The target was the chromosomal replication initiator protein DnaA domain-containing protein from Candidatus Pelagibacteraceae.

Target sequence: MTEQQIFNFKSSSAYLEDNFIKDISNKEALNFFSNFPKWDNKLINLYGEKKSGKTFLLNIFKKKHNFLYLDNIIEFEKNFENLFCEEKLIIDNILIDEHKMFSLINHFKLHNKHLIISSRTPLTSHDINLKDLSSRLKEFYLLEIKNPSDDLVYSLIIKYFSDNQVIIRKELIENIVKKIDRSYLRINDFLYKLNNLSIIKKKKIDYKLINEVFDSMI

Starting minibinder sequence: MPSREGKEEAEEGKGMLLFLQVQKDSMLEDYLAENGDTPEVEAAFLKWHDELVEAAKELIREAEQ

In silico complex, binder last:
Amino acid sequence: MTEQQIFNFKSSSAYLEDNFIKDISNKEALNFFSNFPKWDNKLINLYGEKKSGKTFLLNIFKKKHNFLYLDNIIEFEKNFENLFCEEKLIIDNILIDEHKMFSLINHFKLHNKHLIISSRTPLTSHDINLKDLSSRLKEFYLLEIKNPSDDLVYSLIIKYFSDNQVIIRKELIENIVKKIDRSYLRINDFLYKLNNLSIIKKKKIDYKLINEVFDSMI
Amino acid sequence: MPSREGKEEAEEGKGMLLFLQVQKDSMLEDYLAENGDTPEVEAAFLKWHDELVEAAKELIREAEQ
């Protein structure tokens, strides 16, 4: 009785409220990419932690706009001279010789070509020995891909359970948000396991069940 | 049979799919503010967003094998 009333607290309409989604961690980067090719700066540094969705976004973008995509140092070295023939290039998280990087960046800048370099941290924060390269890296337009904020995680949880036709109490969602790993992989994995455990045990989601799933994911 | 790496890629993709669905209206609002609030600009964003969603679904299917 009371449990059913609690579960009816959250509805899918909550996704449409402006103050429900307050911290959009990837909104700026996605909107910037949506404006291609209308970019004022064609040298882009997309940076973000592992599992932030950065590589996923880059793969979608390369397919849509026919960018050459390199994520492997061996392929980079094999094709280095041919890269100077490309108009649109993505270099995804590869540690590259500084002189080669400097030459490539200068070429793409001089010829007004599109170069996207992906990294875990801003390129300008890297320990660069070649000062000319360090100077060129400062010319990149910096875009950050973040793991989701607390508010976004909250919205993702509501969306997940709404899609599965499960009503979950606000207090339980808040508890999950406080404990959950802030990666998109871990969020979906957790929610899947929680929903399945609830179904298998024929129990409504409560604090005990939530803690059981968290303990199983160590 | 998906590999461990394939399963992780699929779960990351599913998380990103949830993100795209949750953020659609907010992203559209920002896009219109930046590019002009016209039906043509709105249609362009909606097409782009739909393509992201479909690409995400495709990548998830490929990772799951």

All structures and binding changes below came from computational predictions of each variant's interface, and none was measured.

The first mutant, Val22Tyr in helix 1 of the binder, was disfavored by the calculation relative to the starting design, which served as the template. Neither sequence could be placed reliably on the target, so no contacts explained the difference.

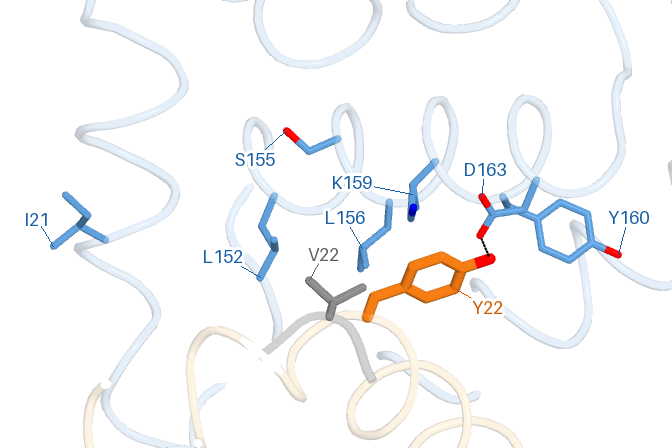
Val22Tyr, with the old side chain in gray, the new one in orange and target residues, including Leu152, Leu156 and Lys159, in blue. These views use one predicted model apiece and draw its polar contacts as dashes; the text follows the consensus of the predictions, so the two can differ.

Leu18Phe, one turn earlier in the helix, was expected to hurt binding. The binder's placement remained uncertain, leaving the cost of the larger, aromatic side chain unexplained.

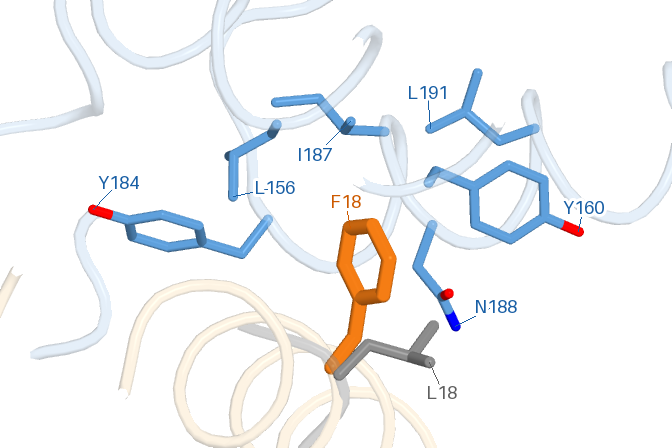
Leu18Phe near target Leu156, Tyr160 and Tyr184, with the old binder laid onto the new pose.

Phe19Ile in helix 1 together with Ala56Met in helix 2 left predicted binding about the same. This mutant did adopt a defined pose, with Ile19 against target Pro148, Leu152, Leu156 and Tyr184, and Met56 against target Phe56 and Ile60. These plausible hydrophobic contacts brought no net advantage, and neither edit was kept.

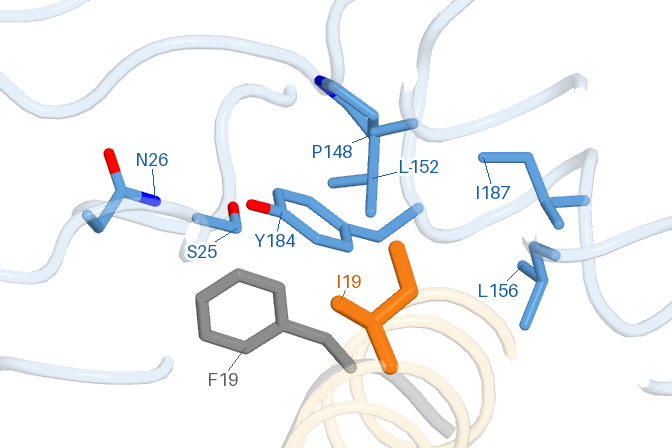
Phe19Ile among target Pro148, Leu152, Leu156 and Tyr184.

The helix 1 edit Gln23Tyr was neutral in the calculation. The new ring lay against target Phe20 and Leu152, chemically suitable partners for an aromatic group, but without an overall gain the template was retained.

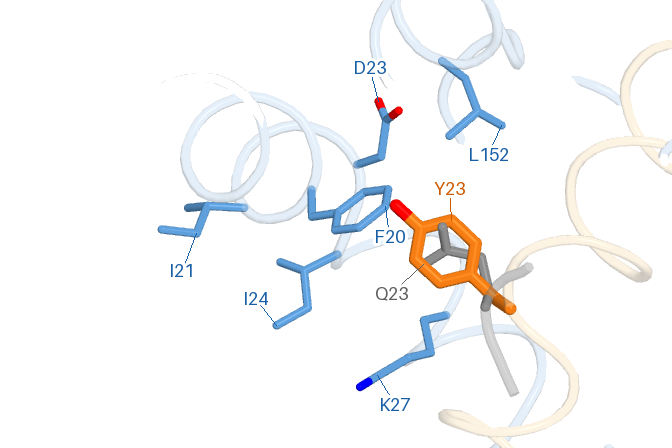
Gln23Tyr with target Phe20, Lys27 and Leu152.

With Glu8Arg and Leu18Val, both in helix 1, the modelled interface deteriorated. One edit reversed a charge, and the other introduced a shorter, β-branched residue less suited to a helix. No reliable pose emerged, and their effects could not be separated.

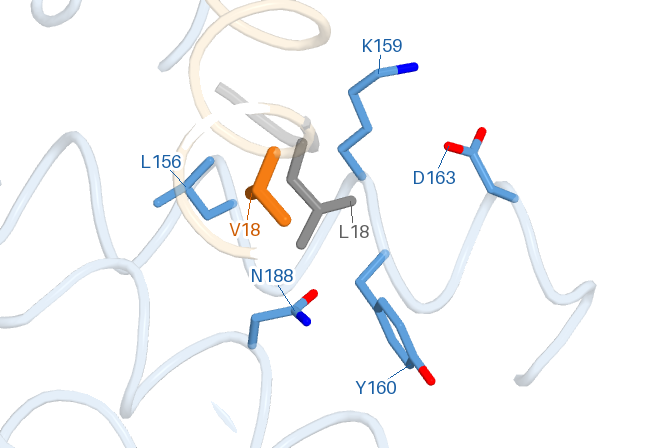
Leu18Val near target Leu156, Lys159 and Tyr160.

Glu12Asp, which shortened an acidic side chain in helix 1 by one methylene group, was disfavored. Since the charge was preserved, reduced reach or the lower helix propensity of aspartate may have mattered, although the pose was too uncertain to tell.

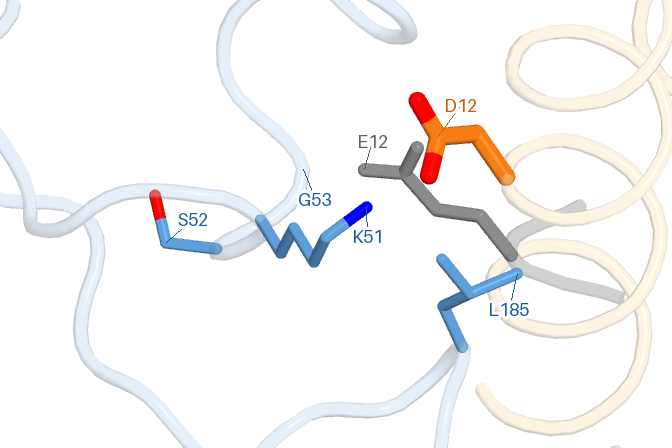
Glu12Asp near target Lys51, Ser52, Gly53 and Leu185.

Phe19Ser in helix 1 was expected to help binding greatly. Whereas the template had no settled position, this mutant docked with Ser19 hydrogen-bonded to target Asn26 and resting against target Tyr184. A small polar residue probably fitted this partly polar site better than phenylalanine or the isoleucine tried earlier alongside Ala56Met. The mutant became the template.

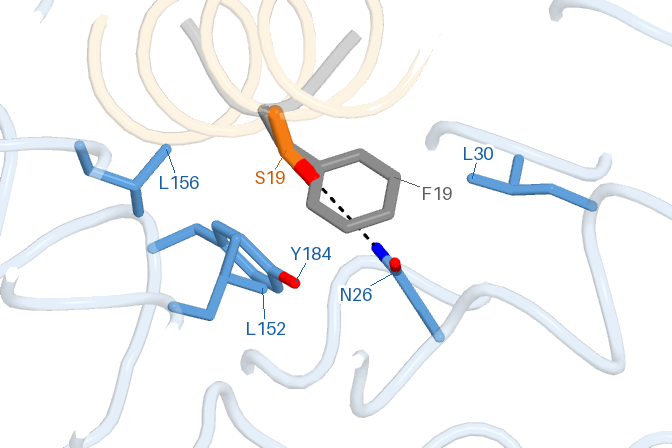
Phe19Ser with target Asn26, Leu156 and Tyr184.

On this background, Gly15Tyr in helix 1 made the modelled interface deteriorate. Gly15 had only grazed target Tyr184 and Asn188, whereas the tyrosine lay against target Pro148, Leu156, Tyr184 and Ile187 in a shifted pose. New contacts formed elsewhere, but binder Glu8 lost target Leu185, and binder Met16 lost target Gly53 and Tyr184. The ring apparently found room only by displacing the helix.

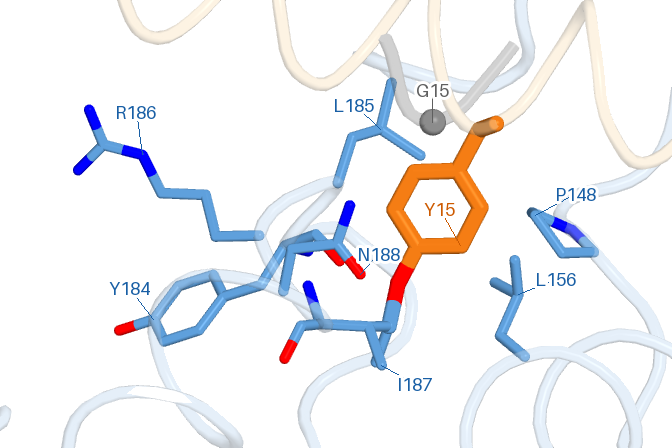
Gly15Tyr among target Pro148, Leu156, Tyr184 and Ile187.

The helix 1 pair Lys7Arg and Glu34Ala made no appreciable difference to predicted binding and was not kept. Neither residue at position 7 engaged the target consistently. Ala34 gave up a hydrogen bond to target Asn35, suggesting that this bond was dispensable.

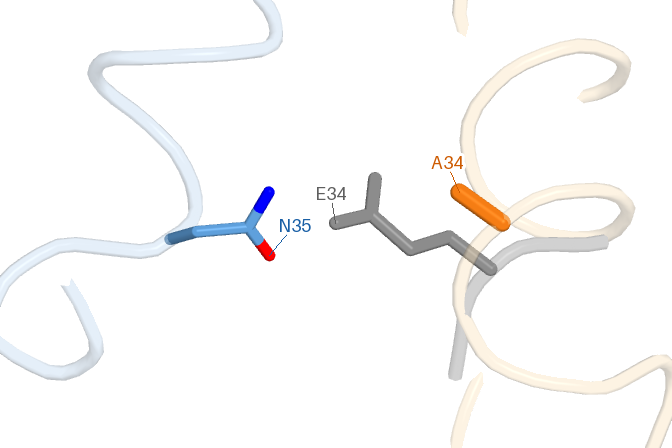
Glu34Ala beside target Asn35.

Glu58Arg in helix 2 was expected to hurt. Glu58 had formed a salt bridge with target Lys63, and arginine put a positive charge beside that lysine instead. Exchanging attraction for repulsion was the likely cause, although helix 1 also gained and lost contacts.

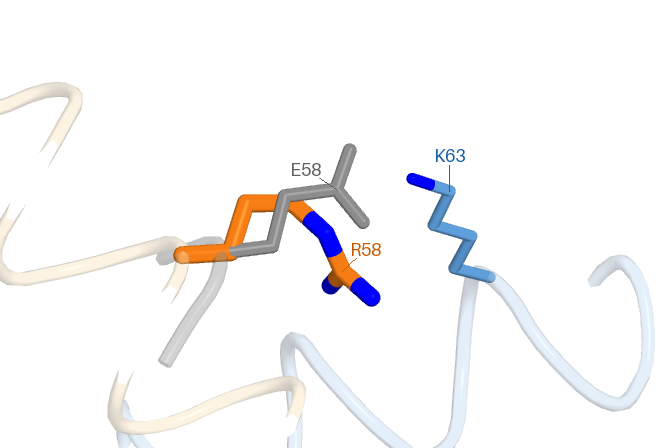
Glu58Arg beside target Lys63.

Ala55Ile, also in helix 2, was favored by the calculation. Alanine had scarcely reached target Ile60, whereas isoleucine packed against target Ile60, Lys63 and Lys64, and binder Leu59 gained contact with Lys63. Fuller packing against Ile60 and the aliphatic stems of the lysines appeared to outweigh losses in helix 1, including the bond from Ser19 to target Asn26. The edit joined Phe19Ser in the template.

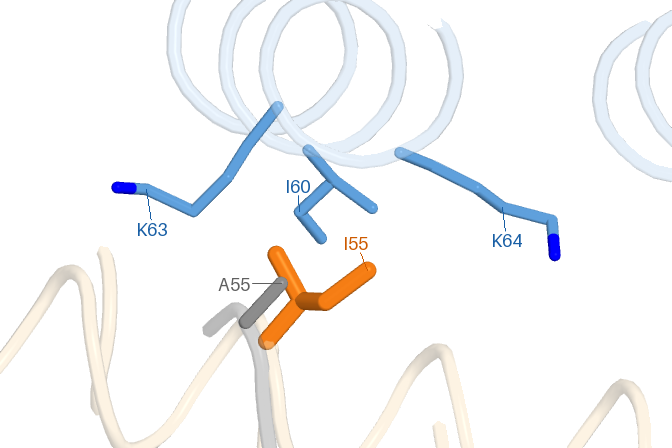
Ala55Ile with target Ile60, Lys63 and Lys64.

When Glu11Ala in helix 1 was combined with Leu52Ile in helix 2, the modelled interface improved. Glu11 had touched target Leu185 and hydrogen-bonded to target Asn188, but its carboxylate lay near that of target Asp189. Alanine removed this pairing of like charges and made only glancing contacts. Ile52 settled against target Ile60 and Lys64, which leucine had merely brushed. Elsewhere, binder Gln23 gained a hydrogen bond to target Asn26, among other gains and losses. Charge relief, closer packing or both could have been responsible, and both edits entered the template.

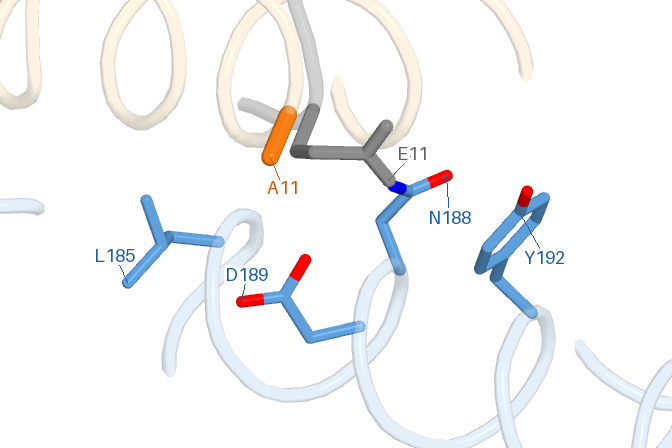
Glu11Ala near target Leu185, Asn188 and Asp189.

The mutant carrying Gly13Trp and Ala33Met, both in helix 1, was disfavored. Gly13 had sat at the edge of target Phe56, but the binder now took a different pose, with Trp13 against target Ser198, Ile199 and Lys202. Position 33, previously without a regular partner, just reached target Arg120. The added bulk may have promoted a poorer docking arrangement, though neither edit was tested alone.

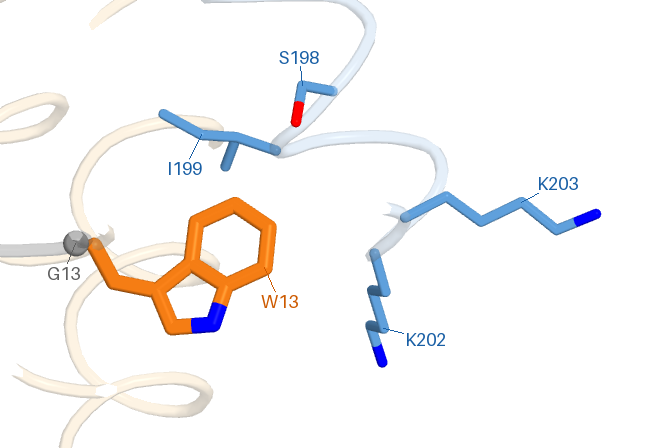
Gly13Trp with target Ser198, Ile199 and Lys202, the old binder being laid onto the new pose.

Gly15His in helix 1 was expected to hurt binding. Glycine's light contacts with target Leu156, Tyr184 and Asn188 gave way to similarly marginal ones with target Pro148 and Arg182. Binder Glu12, Lys14 and Met16 lost their packing against target Leu185, Asn188 and Tyr184, respectively. As with tyrosine, a ring here seemed to prevent the helix from seating closely.

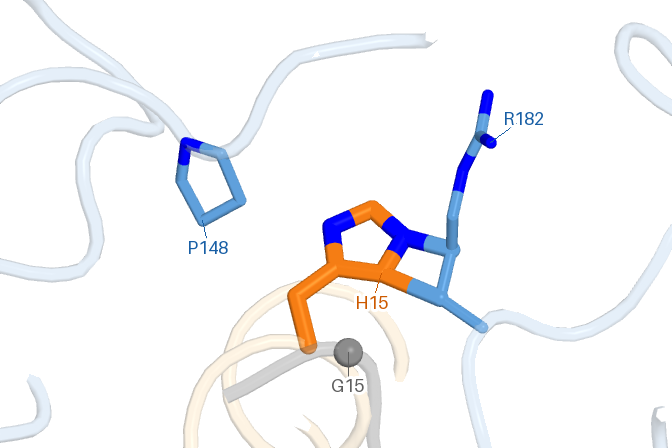
Gly15His near target Pro148 and Arg182.

The calculation was indifferent to Glu9Met in helix 1. Methionine reached target Phe56, whereas glutamate had no persistent partner, but the extra hydrophobic contact apparently added little, and the edit was not kept.

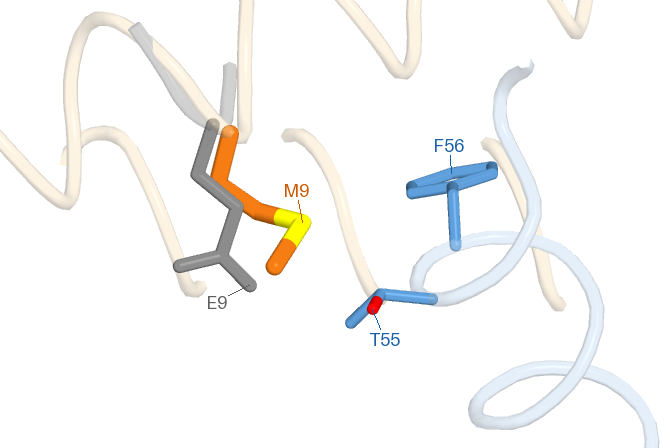
Glu9Met beside target Thr55 and Phe56.

With Met16Lys in helix 1, the modelled interface deteriorated sharply. Methionine had nestled against target Gly53, Phe56 and Tyr184. Lysine still met both aromatic residues, but it and binder Glu12 lost contact with Gly53. The size of the penalty probably reflected the cost of burying a charge in a largely nonpolar site.

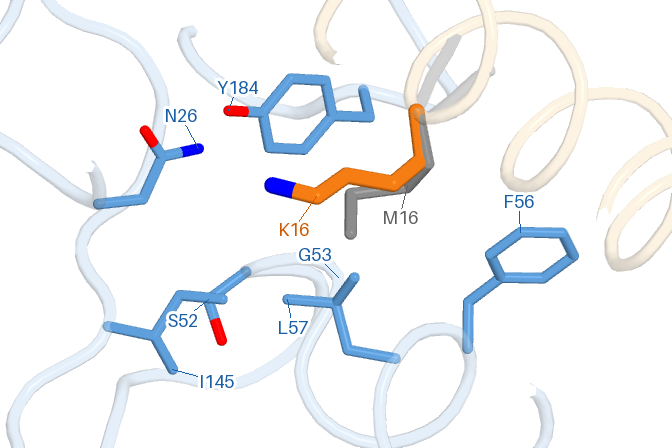
Met16Lys among target Gly53, Phe56 and Tyr184.

The best design overall carried Glu11Ala, Phe19Ser, Leu52Ile and Ala55Ile. Its interface was confidently predicted and was strongly favored over that of the starting design.

Final sequence: MPSREGKEEAAEGKGMLLSLQVQKDSMLEDYLAENGDTPEVEAAFLKWHDEIVEIAKELIREAEQ

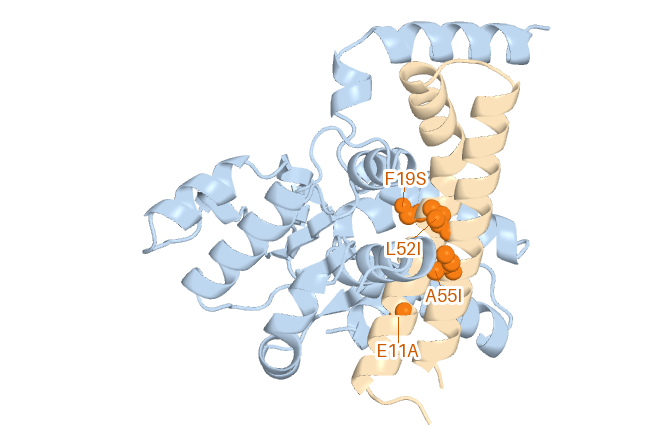
The final complex, with the target in pale blue, the binder in pale orange and the side chains that differ from the start as orange spheres.

Taken together, the predictions favored a binder that engaged this target with both helices. In helix 1, they preferred small residues facing target Tyr184, namely glycine at 15 and serine at 19, the latter within hydrogen-bonding reach of target Asn26. They also preferred uncharged, hydrophobic Met16 against target Gly53, Phe56 and Tyr184. Aliphatic Leu18 and Val22 covered target Leu156 and Lys159, while polar Gln23, Ser26 and Asp30 bonded to the target stretch from Ser25 to Asn31. In helix 2, the favored arrangement placed isoleucine at 55 against target Ile60, Lys63 and Lys64, with acidic Glu51, Glu58 and Glu62 pairing with those lysines. Ile52 and Ala11, the latter removing an acid near target Asp189, were supported only as a pair. The predictions argued against aromatic bulk at binder positions 15, 18, 19 and 22, a shorter acid at 12, and a positive charge at 58 or, above all, at 16.